The target was a bacterial xylose isomerase-like TIM barrel domain-containing protein.

Target sequence: MRFGMSGAFLPANMDDFTVETARRVRALGFSGIFTRFRANDPFQTSKAQCGRVRDILSGEGLRMYQTTGYWQCLIHPDETHRRQAVRTLSEALRVAGDLGSRGIDTGPGSLSPTGPWNPHPDNWSPKSREQLVRSLRECAKAAEDHNVFLSMEGHQLVTLEDAEVTKEVLDAVGSRFVRCDFDPVNWITLKTVFQTGPAVDQMVDTLVHRIVSAHAKDILIEDRLTLHLETVPSGRGLLDYRTFLRRVEALDPDYPVIVEAAGEKDLPQVRAFLRRTAGELGIQVIGPE

Starting binder: SKEEEIKEFIEKSPDKKQRELGKLLLRILKVANGDLSPEAQKLFDEIAKIIMEHKEPKFSEEEKEKLKKLGRKLSDNDGRLYVNRLEIEYLVEQ

Predicted complex (target, then binder):
Amino acid sequence: MRFGMSGAFLPANMDDFTVETARRVRALGFSGIFTRFRANDPFQTSKAQCGRVRDILSGEGLRMYQTTGYWQCLIHPDETHRRQAVRTLSEALRVAGDLGSRGIDTGPGSLSPTGPWNPHPDNWSPKSREQLVRSLRECAKAAEDHNVFLSMEGHQLVTLEDAEVTKEVLDAVGSRFVRCDFDPVNWITLKTVFQTGPAVDQMVDTLVHRIVSAHAKDILIEDRLTLHLETVPSGRGLLDYRTFLRRVEALDPDYPVIVEAAGEKDLPQVRAFLRRTAGELGIQVIGPE
Amino acid sequence: SKEEEIKEFIEKSPDKKQRELGKLLLRILKVANGDLSPEAQKLFDEIAKIIMEHKEPKFSEEEKEKLKKLGRKLSDNDGRLYVNRLEIEYLVEQ
Repeated sequence: MRFGMSGAFLPANMDDFTVETARRVRALGFSGIFTRFRANDPFQTSKAQCGRVRDILSGEGLRMYQTTGYWQCLIHPDETHRRQAVRTLSEALRVAGDLGSRGIDTGPGSLSPTGPWNPHPDNWSPKSREQLVRSLRECAKAAEDHNVFLSMEGHQLVTLEDAEVTKEVLDAVGSRFVRCDFDPVNWITLKTVFQTGPAVDQMVDTLVHRIVSAHAKDILIEDRLTLHLETVPSGRGLLDYRTFLRRVEALDPDYPVIVEAAGEKDLPQVRAFLRRTAGELGIQVIGPE
Repeated sequence: SKEEEIKEFIEKSPDKKQRELGKLLLRILKVANGDLSPEAQKLFDEIAKIIMEHKEPKFSEEEKEKLKKLGRKLSDNDGRLYVNRLEIEYLVEQ
């Protein structure tokens, strides 16, 4: 199993990514990164800028597991907006390829005016699913041309609301370059929050080889009269990490499990938790090289 | 040239799986852009030979394991080829 990190001290501008940045990742015991270069417009990002980052990572025995953060509204009902979303994501796929990334992590977008992961009742409509399939078929060419996965992440608030809908959408897209980024916490509901082991098993049984990467965070339910599910760092919640890590390892021992929702101060404890859990399961941790 | 051999293989293959495996080989050449290490080149040549010489409807379990092992070694040598390793593993099971 490979462990990656995200956020923390990773710079917003790829021109600020240095050998020192890569050495800090390595010193924390991660073999790769998942990052958004949010200061870099994909239409203005050169192959040379990307190559510099790729060479620094390679020189420290690290890999870029994913790029992220080019969240577009792929479900937009207006064709002008939808086509712009496809153009932007297709250019981000070129940037991911030039960075030597395994893929890009993204979602379907949302019809909410307040953000790409925010709830809107039409996110679940048959029309939104139709638009998503169309958009992903159009992006699949860029994923293939640049030899990267377009890895779709779901969440119960968006069009990819569970593993079954995700399977149906990916099968309808029909591209080997459009796959799943598995974040089980995003699909934990009030009905499953105390049964996260069986929930993870059902998600993996549904998706199987469609999964090519995973995100690691955790979830708890707060003791409130109006129910509230909250994201917490790995090891502090109710996610059955023994089932989660066992199932991802069984899919492929080279798959990345990427730490999310953890500040730099939490990373040593999260890494220790993941390493201990993997050790108890007999899972070999691969890299850094 | 290896590219011409692979293109001819694709044109002559009646089976969709074999055509997709040939296209996979072309994608590896495009990603490599003539810049494979000597070891990666040997691994690629061995994978291509197994794929292009295969005549049965399905790969045997031994052939599947060999292709998966070679694909993993290839992507370990050249990280740009991670996607292509997973393509091999998918297509050999078809």

All structures and effects described here came from computational predictions, and none was measured.

## Step 1: E56K and R85Y

Together, E56K and R85Y ranked far lower than the starting binder, which remained the incumbent. In binder helix 5, R85 had formed salt bridges with the target's D252 and D254, whereas tyrosine only grazed D254. The binder shifted, and its E20 and R27 lost salt bridges too. Loop position 56 had no stable target contact either way, so R85Y was the likelier cause, though it was not tested alone.

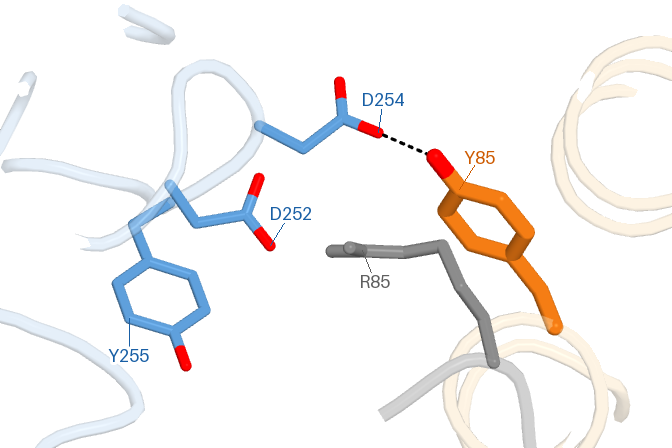
R85Y near target D252, D254 and Y255, with the old side chain gray, the new one orange and target residues blue. Only one of the repeated predictions is pictured each time, with dashes for its possible hydrogen bonds; a bond that most other predictions lack is treated as absent in the text.

## Step 2: D76R

D76R came out ahead in the prediction and was carried forward. The aspartate in helix 4 had sat near another negative charge, the target's D254. Arginine packed against D254, formed a salt bridge with it and made a backbone hydrogen bond with target R63, while binder R72 also paired with D254. Turning repulsion into attraction probably outweighed the new proximity to the target's positive R2.

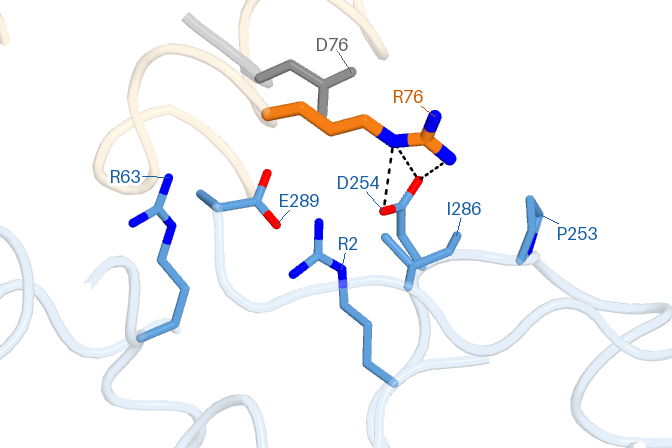
D76R with target residues including R2, R63 and D254.

## Step 3: R85A

R85A ranked about level with the incumbent and was not kept. Alanine gave up the salt bridges to target D252 and D254, so these appeared dispensable here, perhaps because binder R72 and R76 already engaged that acidic patch.

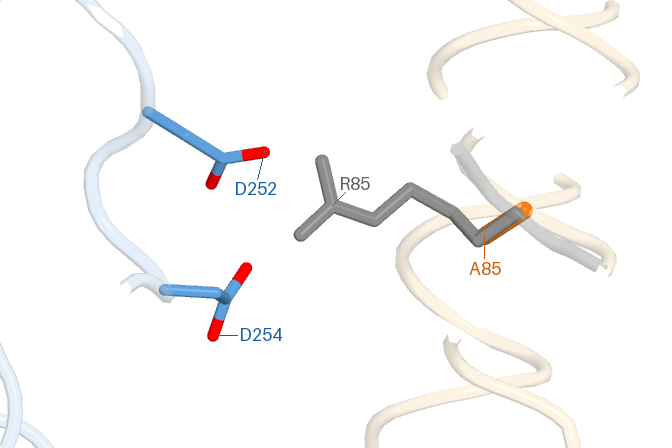
R85A beside target D252 and D254.

## Step 4: R85V

R85V, at the same position, came out far behind in the prediction. Valine lost the same salt bridges as alanine, so their loss could not explain the gap. This time binder R72 also came away from target P253, and binder L86 from target Y255. The branched valine, less suited to helices than alanine, may have disturbed how helix 5 sat.

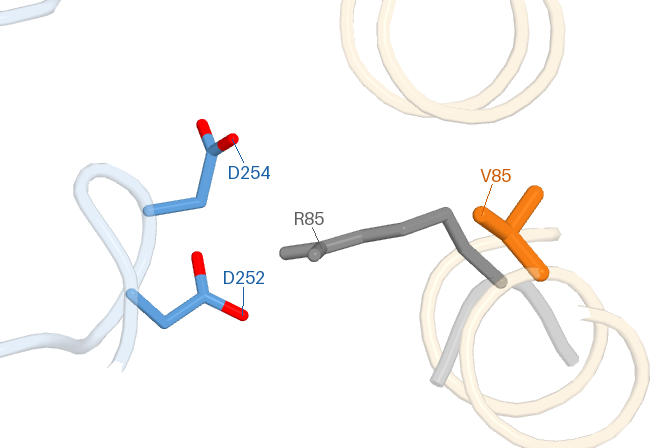
R85V beside target D252 and D254.

## Step 5: N84Y

The helix 5 substitution N84Y was expected to hurt and was dropped. Tyrosine still hydrogen-bonded to target N147 and added packing against it, so the local contacts did not explain the result. Farther away, binder R72 lost its salt bridge to target D254, although binder E87 gained one to target R179.

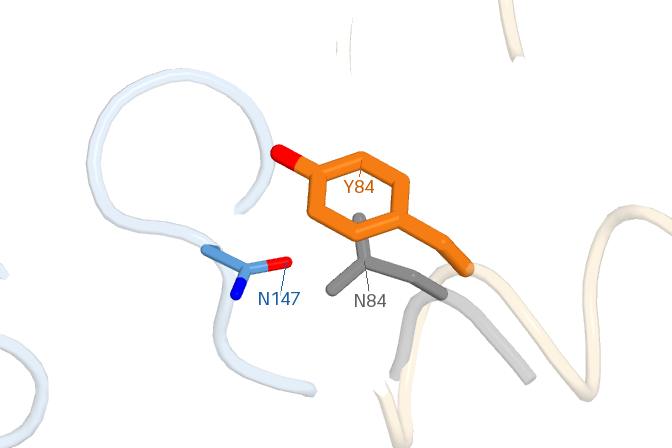
N84Y next to target N147.

## Step 6: R76P and N84D

With R76P and N84D, the design ranked far lower. The binder could not be placed reliably, leaving its new contacts unknown. Proline removed the arginine that paired with target D254 and may have distorted helix 4, while aspartate put a charge where a neutral amide had bonded to target N147. Either could have been responsible.

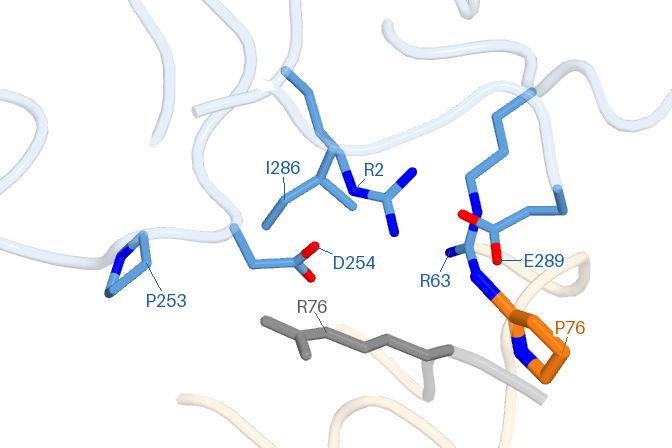
R76P with target residues including R2, R63 and D254.

## Step 7: L24E and G79P

L24E plus G79P ranked higher, and both joined the incumbent. In helix 2, L24 had made no lasting target contact, but glutamate formed a salt bridge with target R176. In the binder's loop, G79 had only brushed target R63, whereas proline packed against it and may have stiffened the backbone. Both were plausible contributors, and this step could not separate them.

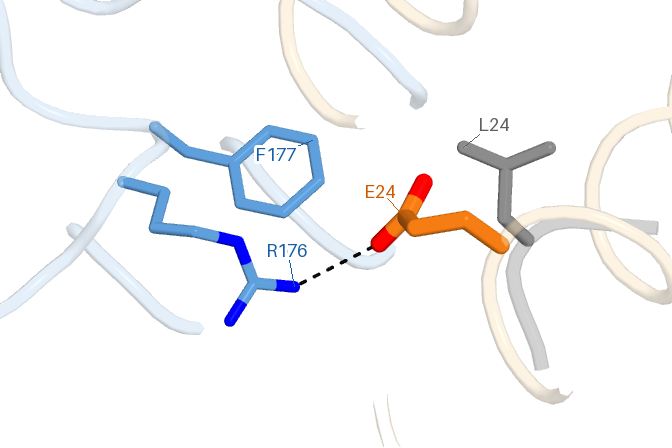
L24E near target R176 and F177.

## Step 8: V31A

The prediction put V31A, in helix 2, behind the incumbent. Alanine still touched target N147, but binder V83 lost its packing there, and binder E20 and E24 lost their salt bridges to target R176. Valine's extra bulk may have held helix 2 in position for those more distant pairings.

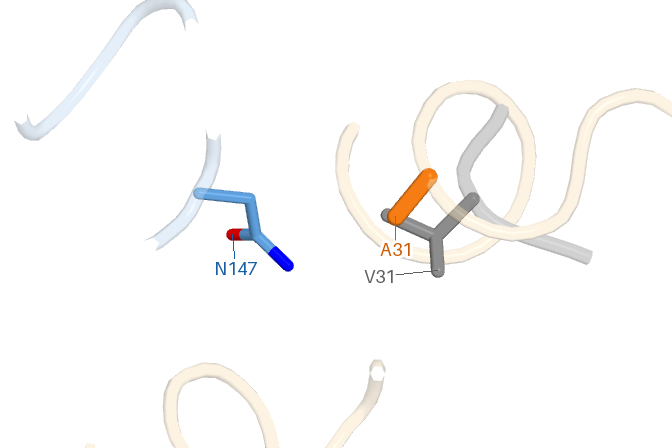
V31A next to target N147.

## Step 9: E24W

E24W ranked lower, so glutamate stayed. Tryptophan found no stable contact to replace the salt bridge with target R176, and binder E87 lost its pairing with target R179. Since the binder still carried P79, this suggested that E24 had value of its own, with charge suiting the site better than hydrophobic bulk.

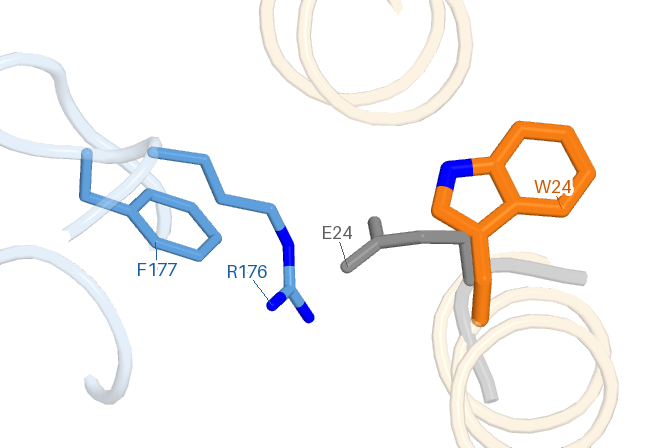
E24W near target R176 and F177.

## Step 10: R27V and V83E

Combining R27V and V83E was expected to hurt badly, and no reliable placement emerged. In helix 2, R27 had formed a salt bridge with target E144 and lain against F177. In helix 5, V83 had nestled among the target's N147, V148, F149 and F177. Burying a carboxylate in that largely hydrophobic patch would probably be costly, but losing the arginine could also have mattered.

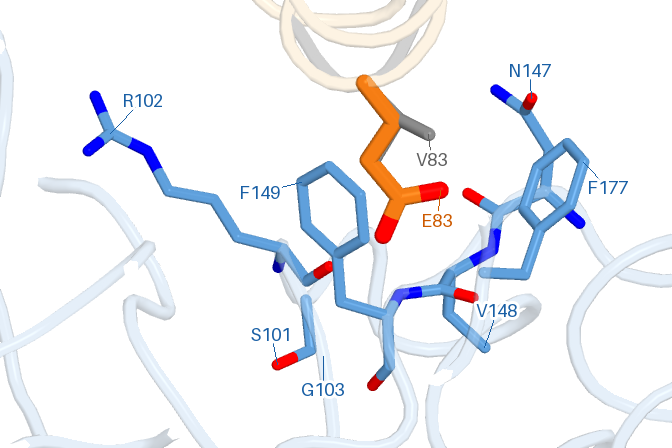
V83E laid onto the incumbent's pose, with target residues including N147, V148, F149 and F177.

## Step 11: E87N

E87N, in helix 5, was expected to help and became part of the incumbent. Glutamate had formed salt bridges with target R176 and R179 and packed against R176 and F177. Asparagine kept the R176 packing and hydrogen-bonded to R179. The contacts alone did not explain the gain, though a shorter, neutral residue may have fitted more easily where binder E20 and E24 already offered R176 negative charge.

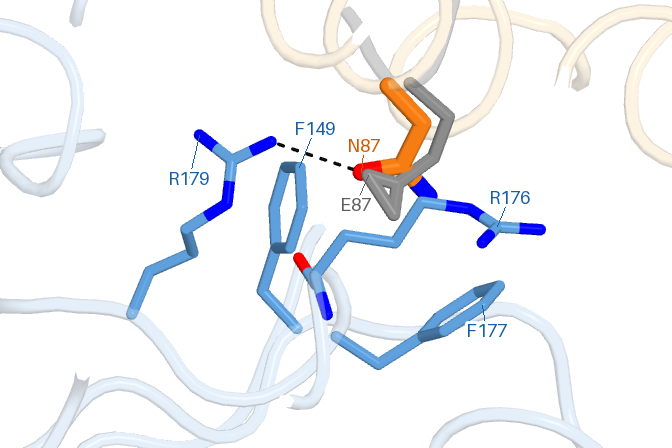
E87N among target F149, R176, F177 and R179.

## Step 12: D15S

D15S left the ranking essentially unchanged and was not adopted. Neither aspartate nor serine at this binder loop position made a persistent contact with the target.

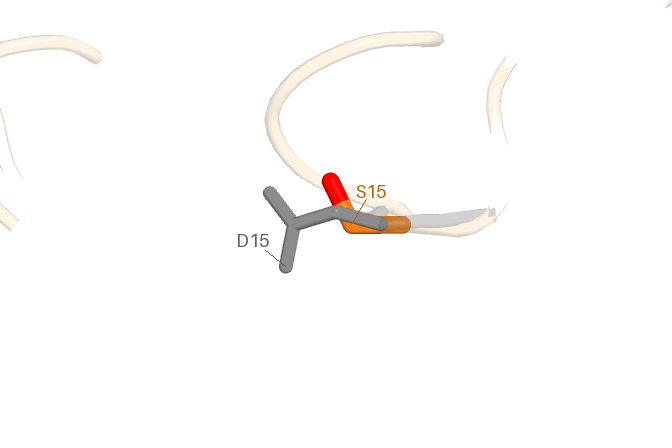
D15S, with no target residue near enough to draw.

## Step 13: R27Q and Y82E

The pair R27Q and Y82E roughly tied with the incumbent, which was retained. Glutamine lost the salt bridge to target E144 but kept the hydrogen bond to its backbone and the packing against F177, and added a hydrogen bond to N147. In helix 5, glutamate traded Y82's hydrogen bond with target R102 for salt bridges to R63 and R102. Each substitution may have been tolerated, or their effects may have cancelled.

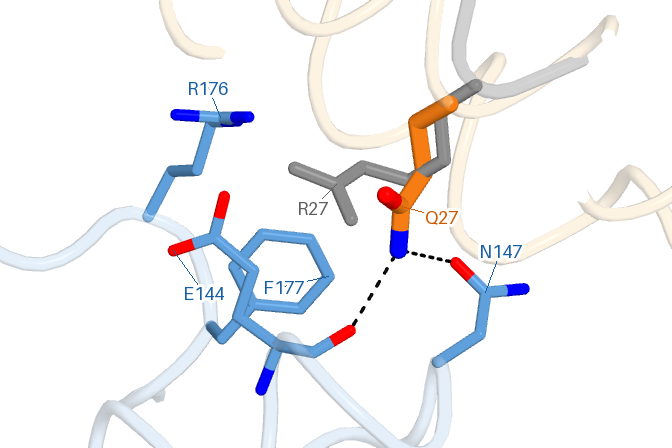
R27Q among target E144, N147, R176 and F177.

## Step 14: N84L and Y90D

N84L with Y90D, both in helix 5, came out behind in the prediction. Leucine could not hydrogen-bond to target N147 and only skimmed it and F177. Binder Y90 had lain across the target's R176, R179 and H209, while the shorter aspartate reached only R176. Either loss could have accounted for the drop.

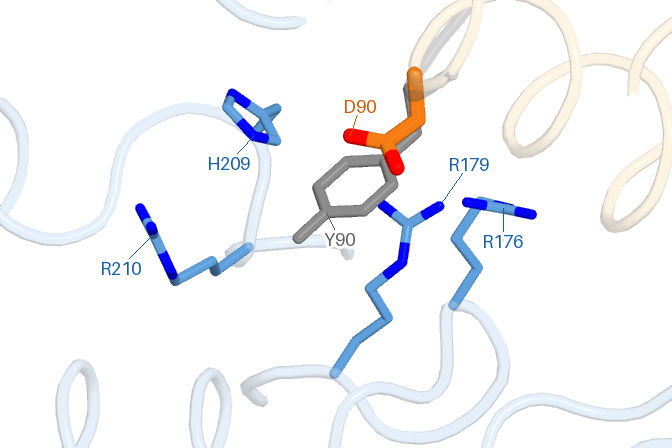
Y90D near target R176, R179, H209 and R210.

## Step 15: Y82H

Y82H ranked on a par with the incumbent and did not replace it. Histidine kept the packing against target R102 without tyrosine's hydrogen bond, suggesting that this bond contributed little.

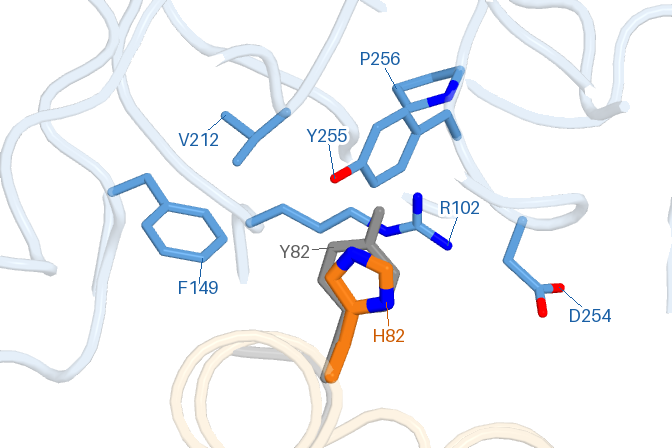
Y82H with target residues including R102, F149 and Y255.

## What the predictions favored

The best design was the incumbent from step 11. It carried L24E, D76R, G79P and E87N, ranked far higher than the start and had a confidently predicted interface.

Final binder: SKEEEIKEFIEKSPDKKQRELGKELLRILKVANGDLSPEAQKLFDEIAKIIMEHKEPKFSEEEKEKLKKLGRKLSRNDPRLYVNRLNIEYLVEQ

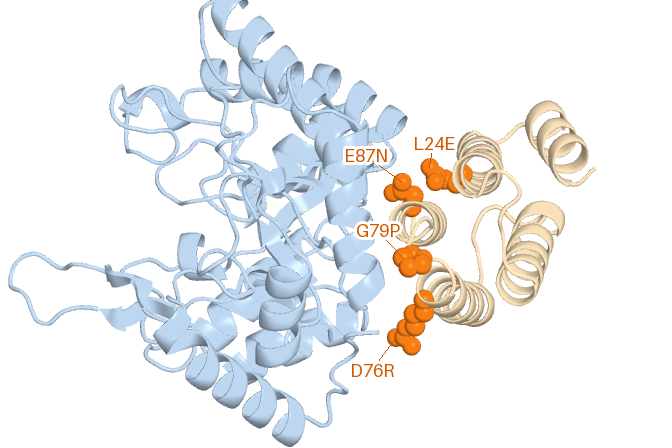
The final complex, with the target pale blue, the binder pale orange and side chains that differ from the start as orange spheres.

The predictions favored complementary charges around a hydrophobic center. In that center, binder V83 and L86 covered the target's V148, F149, F177 and Y255, although neither was tested alone. On the flanks, arginine at binder position 76 suited target D254, and glutamate at 24 suited target R176. Charge pairing had limits, since neutral asparagine at 87 ranked above a glutamate that formed salt bridges.

Beside target N147, the preferred binder residues were valine at 31 and asparagine at 84. Long polar side chains at 27 kept contact with target E144, and tyrosine at 90 spanned target R176, R179 and H209, but evidence for both came only from paired substitutions. Binder positions 15 and 82 appeared more forgiving, and 85 accepted alanine with R76 present.

The predictions argued against an acid at binder position 76, hydrophobic bulk at 24, alanine at 31, tyrosine at 84 and valine at 85. Tyrosine at 85, proline at 76 and a charge at 83 also looked risky, though each was tried only alongside another substitution.